User: I have an antibody Fv against the acyl-coenzyme A thioesterase THEM4 from Gordonia amarae. How does the starting design sit on it?

Target: MELGGAYEGPAGLVHGGMLAAVFDQALGRACENAKVPGMTGTLSIRYRQGTKLGKVHVEAWLDRIEGVKAFAKAEVSTSDGVCAEAEGVFIMPKWARGLLTEKLLGTIGD

Starting design: VH: QVQLVQSGAEVKKPGSSVKVSCKTSGGDISYYTVNWVRQAPGQGPEWMGRVNLSNGRTNYAQKFQGRITITADKSTSTAYMELSSLTSEDTAIYYCARFDIIKTDNALDYWGQGTLVTVSS VL: QSVLTQPPSASGTPGQRVTISCSGSSSITDDSVINWYQHLPGTAPKLLMSSDDYRASGVPARFSGSKSGTSASLAISGLRSEDEADYYCASWDRSLDSYVFGGGTKLTVL

In silico complex, binder last:
């Protein structure tokens, strides 16, 4: 993805708050792609180095499920290496918990 | 049917390395990890680490950090665990096991047959 | 040292109900899930319970699990001689980013 001047915080770098928005969207998408619906409960970010404006790589994936919680992880990198990492905890709504279990056990045709 | 098949038993000298393979079959690998658990004589199971087969990302137990490398070959659905600087305390049965992230909530539901690694001079 | 604490042994007579506890001040929270494994010598551990109280496929209904706060329990009703085994609780420890096993409980059927 390309992050231009609208995302700038410190000179030449992406604003940390804008990185948080990028992470929240990427983490939520990873859960949606796995058909694990949920709302953001927490977002934890570790900033390792400044993220230069321009081309950035964002990767997000579902890491594990614990009861009603889905844990997703994400990483932002540039040519300078890993710039930030995140973990999101997403809370599955009550109606989706039974549906997910039935689908995984093959009891629903979805 | 999900199946995990491990490489055969090995006898190693202290200071050497061992690499154990775990071939998975059945199912879609998109949402599960291959985990390595060992059990020494008279001891309980000890989780060593895991690899996500879809993206190659790993987690290692602190005890093995620096000695363990877990890798995945997505094209063959095979995970490998390499343990270096072996001592007699590393003599154990080494299991690979599956977490299905979606189906089993981080529970190890399918296990390989185990690989005995003996470290002796 | 295990971060999940179990009694080293438990015993009962056929037909009795026995309970095996698992506690961990840092590894078990209200939001954590606990898995239970049965281990018979010469075989791989077998999953009994996932997500605190969900029985794995093929596990008899006389096995049940529960969790409250930082403590979890496995209960076996109608105890049988074939239940003589080692039992382990396990959980993902978020601070260690690792899966952890309890120290185990040797169940003897008298």

Reply: All structures and binding outcomes here are computed estimates, and none has been measured. Numbering is sequential along each chain, and residues without a VH or VL label are the target's.

The Fv lies across the target's strands. VH R50 forms a salt bridge with D63, while VH R57 pairs with E59 and E75 and rests on W61. In CDR-H3, VH I101 covers L62, D63 and R64, and VH I102 and VH K103 reach the helix at L104. VL W92 lies against R64, and VL D31, VL R94 and VL D97 pair with K69, E87 and K73, respectively.

User: The first trial is VL R94L. The arginine pairs with E87 and lies on F71, but sits near the like charge of R64. Does the edit improve or worsen binding?

Reply: It is predicted to worsen it greatly, and the variant has no reliable placement. Leucine cannot pair with E87, and that salt bridge probably outweighs any repulsion from R64.

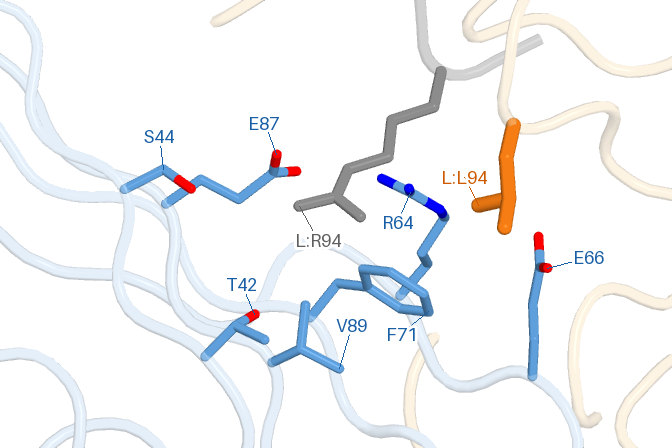
VL R94L near target R64, F71 and E87, with the old side chain gray, the new one orange and target residues blue. Throughout, dashed lines are the polar contacts of just the one model drawn; the discussion ignores those that don't recur across predictions.

User: Next come VH T33N, VH K103L and VH N106G. The threonine has no steady contact, the lysine touches L104 and the asparagine touches R64. How does this rank against the baseline?

Reply: Below it in predicted binding, with no dependable pose. Glycine may loosen CDR-H3, and leucine gives up a charge, but the three effects can't be separated.

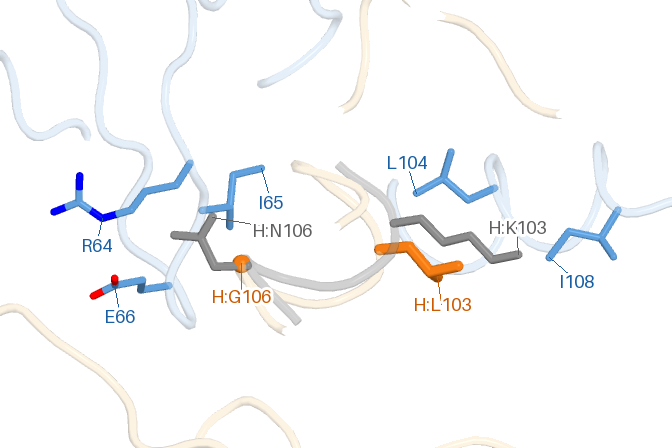
VH K103L and VH N106G with target R64, I65, E66 and L104.

User: Should I worry about VH R50K, VH N55D and VH I101V? The arginine pairs with D63, the asparagine grazes E59 and W61, and the isoleucine covers L62 to R64.

Reply: Yes, binding is predicted to fall sharply, and the model cannot settle on a pose. Aspartate near E59 could be repelled, and lysine may pair less well with D63. No single edit can be blamed.

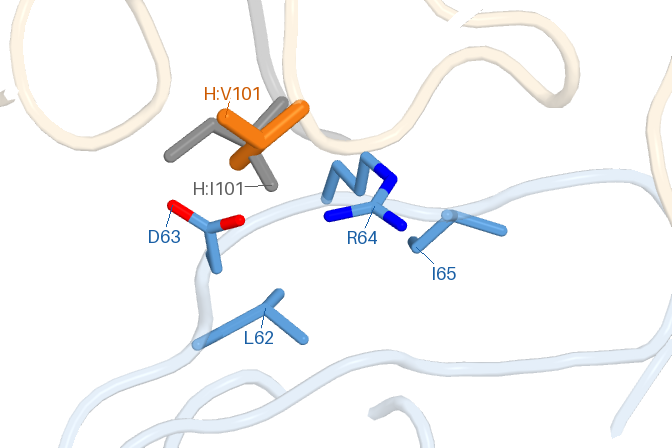
VH I101V beside target L62, D63, R64 and I65.

User: VH D105 only brushes I65 and G67. Does VH D105H help or hurt?

Reply: It helps predicted binding and becomes the baseline. Histidine makes no steady contact, but VH I101 gains a backbone-to-backbone hydrogen bond with I65. VH I101 and VH N106 lose their packing against R64, and VL V33 loses its contact with E66. Removing a negative charge near that acidic residue may let the loop settle differently.

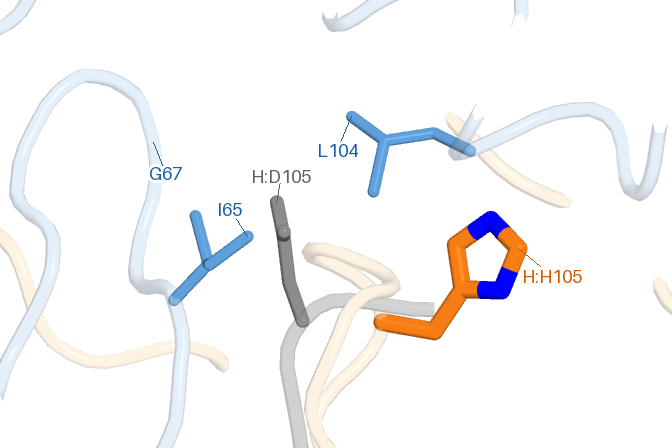
VH D105H with target I65, G67 and L104.

User: Where do VH R57H, VH T104F and VL R94W rank together? The VH arginine holds E59, E75 and W61, the threonine touches G67 and L104, and the VL arginine holds E87 and F71.

Reply: Far below the baseline in the prediction, without a credible pose. Replacing both arginines probably costs their salt bridges, and phenylalanine may also crowd the helix.

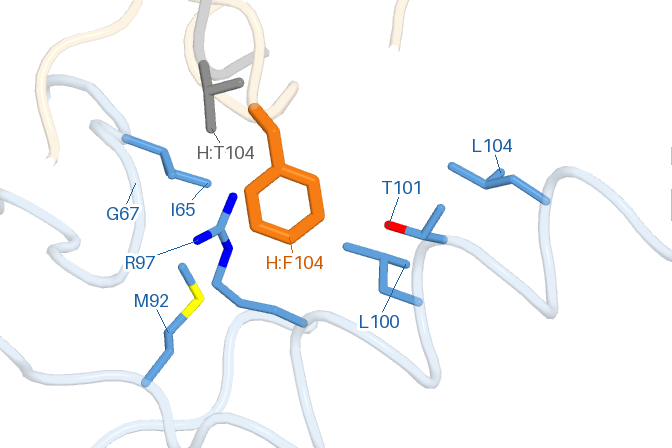
VH T104F among target I65, G67, L100 and L104.

User: Could VH N106D, VL S32A and VL R94A wreck binding? The asparagine now skims R64 to E66, the serine skims E66, and the arginine still meets E87 and F71.

Reply: Yes, a large loss is predicted, and the placement is uncertain. Alanine can reach neither arginine partner, which could be enough, though an acid beside E66 may add to the cost.

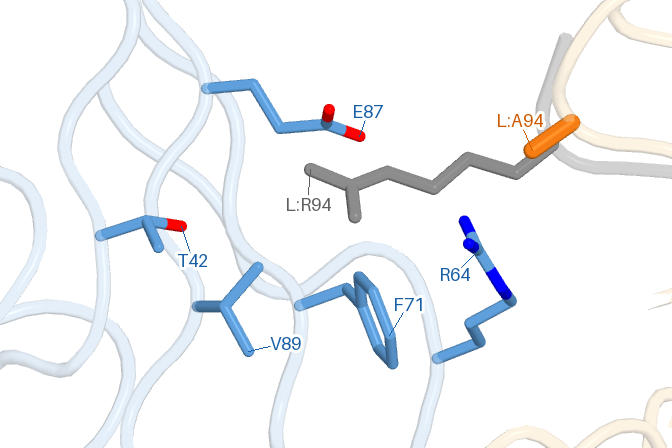
VL R94A, laid onto the earlier design's pose, with target R64, F71 and E87.

User: Do VH R50Q, VH I102Y and VL R94P strengthen or weaken the hold on the target? VH R50 pairs with D63 near the like charge of K73, VH I102 lightly touches L62, I65 and L104, and VL R94 holds E87 and F71.

Reply: They are predicted to weaken it. Tyrosine hydrogen-bonds to the A34 backbone and nestles against A34, V36, L62, L104 and I108, while VH F99 gains contact with R64. But neither glutamine nor proline holds the target steadily. The added packing apparently can't repay the lost salt bridges, and tyrosine's own value stays unknown.

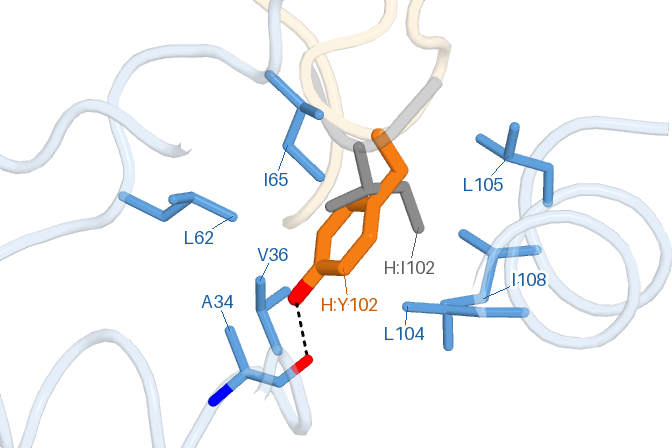
VH I102Y with target A34, V36, L62, L104 and I108.

User: How does VH N106E alone compare with the baseline? The asparagine just grazes R64, I65 and E66.

Reply: It is predicted to rank far lower, with no trustworthy pose. Glutamate might be repelled by E66 or be too long here. Since the glycine and aspartate variants also lost, albeit alongside other edits, asparagine may suit this stretch particularly well.

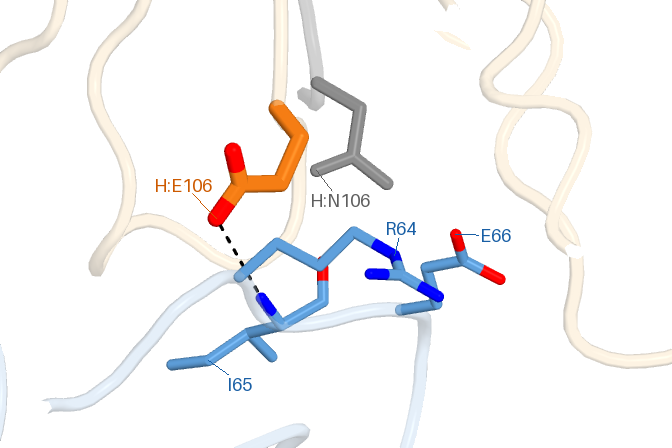
VH N106E beside target R64, I65 and E66.

User: VL W92 lies against R64. Is VL W92E a cause for concern?

Reply: Yes, predicted binding drops steeply and no clear pose emerges. Glutamate could in principle pair with arginine, but R64 seems better served by a broad aromatic face. Nearby E66 may also disfavor an acid.

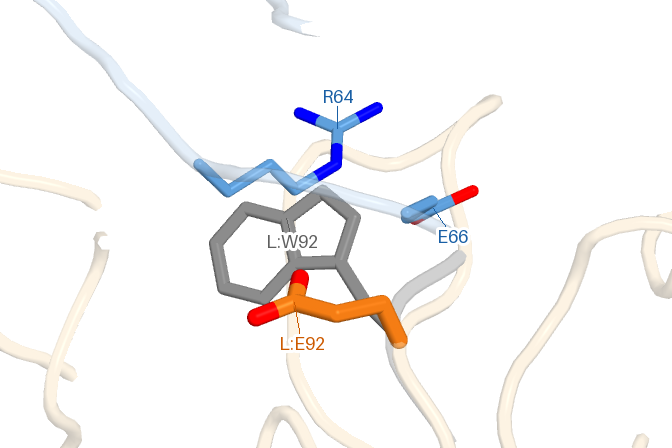
VL W92E with target R64 and E66.

User: VH D100 has no steady target contact. Does VH D100S improve or worsen things?

Reply: It improves predicted binding and is carried forward with VH D105H. Serine has no steady contact either, but VH R98 gains a salt bridge with D110, and VH Y31 meets G109. The aspartate may have competed for VH R98 or repelled the target's acidic end.

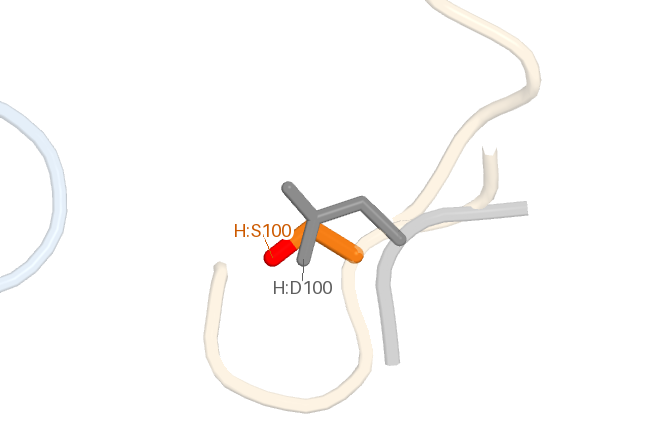
VH D100S, with no target residue close enough to be drawn.

User: How would you rank VH T104G with VL D31A and VL S32N? The threonine now touches T101, the aspartate pairs with K69, and the serine brushes E66.

Reply: Far beneath the baseline in computed binding, with the pose unresolved. Losing the K69 salt bridge is a plausible cause, as is a floppier CDR-H3, but neither is isolated.

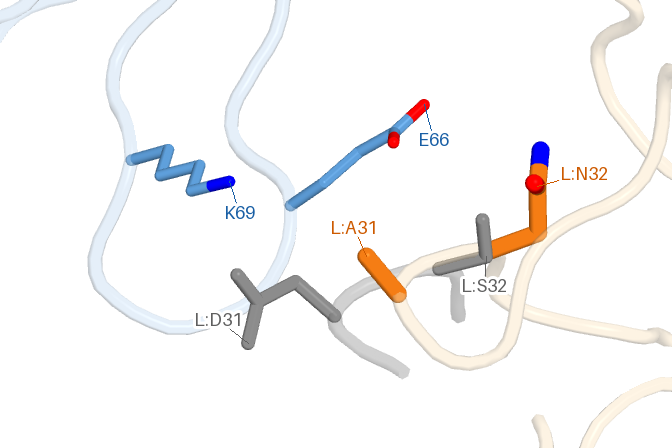
VL D31A and VL S32N with target E66 and K69.

User: Should VH G26P, VH I101V and VH I102V worry me? The glycine grazes D110, VH I101 covers L62 and D63, and VH I102 now touches I108.

Reply: No, they are predicted to enhance binding, and all three join the baseline. Proline makes no steady contact, VH V101 keeps L62 and D63, and VH V102 meets target K103. VH Y31 trades G109 for a hydrogen bond to the N33 backbone, VH R57 lies closer along E75, and VH T104 meets L104.

Smaller side chains may seat CDR-H3 better, or proline may stiffen CDR-H1, so the credit is shared. Evidently VH I101V, part of an earlier losing set, can be tolerated.

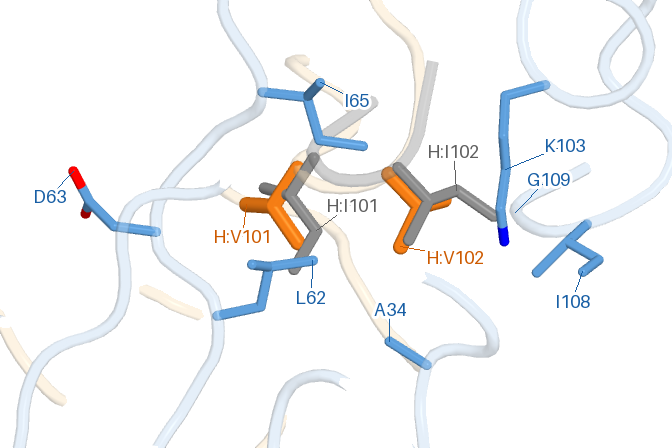
VH I101V and VH I102V with target L62, D63, K103 and I108.

User: Do VH D28S, VH V101I and VH V102I raise or lower binding? The aspartate brushes D110, and the valines touch L62, D63 and target K103.

Reply: They lower it in the prediction. Serine has no steady contact. VH I101 keeps L62 and D63 and hydrogen-bonds to the I65 backbone, while VH I102 meets L104 and I108. VH K103 shifts from G106 to L105, and VH T104 loses L104. These contacts don't clearly explain the drop. It fits a preference for valines, though VH D28S could be responsible.

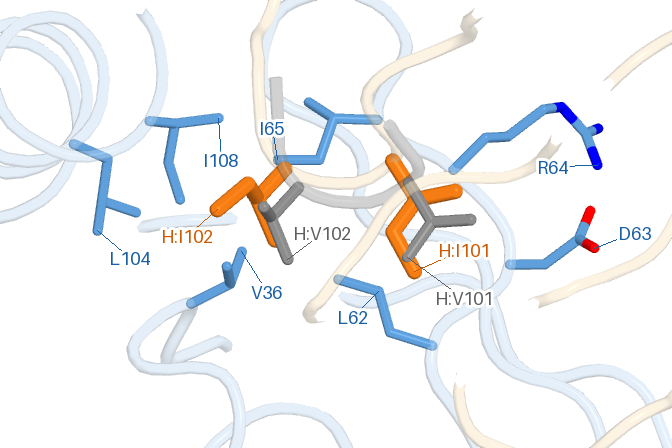
VH V101I and VH V102I with target L62, I65, L104 and I108.

User: Where does the variant with VH V102A, VL D31S and VL R94Y stand? The valine touches target K103, the aspartate pairs with K69, and the arginine holds E87 and F71.

Reply: Far below the baseline in predicted binding, with no convincing pose. Both VL edits remove salt bridge partners, which probably hides whatever alanine does.

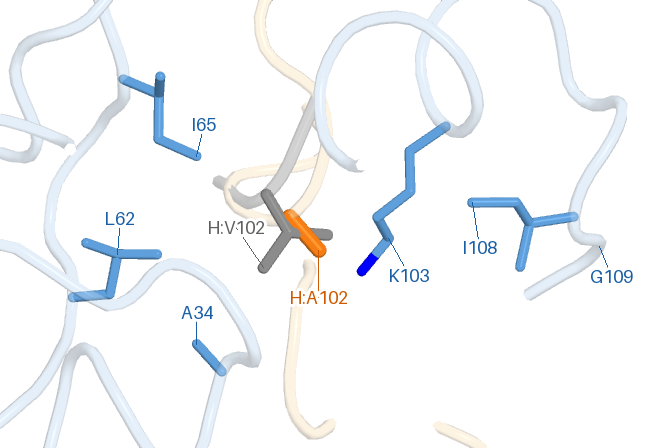
VH V102A with target L62, I65, K103 and I108.

User: Which design is best overall, and what does this target want?

Reply: The best carries VH G26P, VH D100S, VH I101V, VH I102V and VH D105H. It is predicted to bind far better than the start, with moderate confidence in its interface.

Final design: VH: QVQLVQSGAEVKKPGSSVKVSCKTSPGDISYYTVNWVRQAPGQGPEWMGRVNLSNGRTNYAQKFQGRITITADKSTSTAYMELSSLTSEDTAIYYCARFSVVKTHNALDYWGQGTLVTVSS VL: QSVLTQPPSASGTPGQRVTISCSGSSSITDDSVINWYQHLPGTAPKLLMSSDDYRASGVPARFSGSKSGTSASLAISGLRSEDEADYYCASWDRSLDSYVFGGGTKLTVL

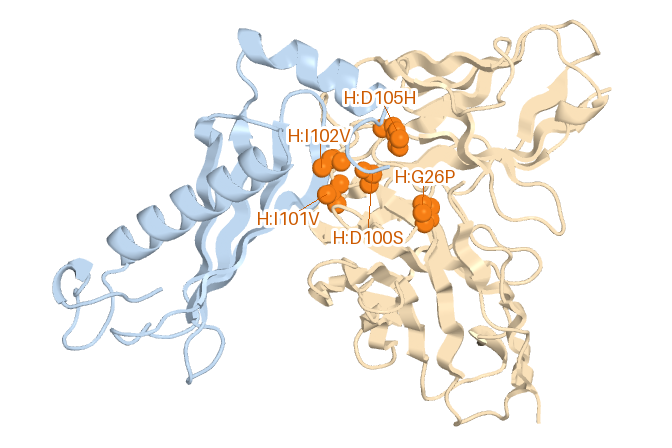
The whole final complex, with the target pale blue, the binder pale orange and side chains that differ from the start as orange spheres.

The predictions favor keeping charges matched across the strands: VL R94 for E87, VH R50 for D63, VH R57 for E59 and E75, and VL D31 for K69. Only the VL arginine was changed alone, so its case is firmest. VL D97 also pairs with K73 but is untested. The aromatic VL W92 is favored against R64, as is the neutral VH N106, which in the final design hydrogen-bonds to the I65 backbone.

In CDR-H3, the predictions lean toward compact hydrophobic residues at VH 101 and 102, and prefer serine and histidine to aspartate at VH 100 and 105. In that setting, VH R98 and VH K103 both pair with D110. The predictions disfavor acids at VH 106 and VL 92, and giving up salt bridges for hydrophobic bulk.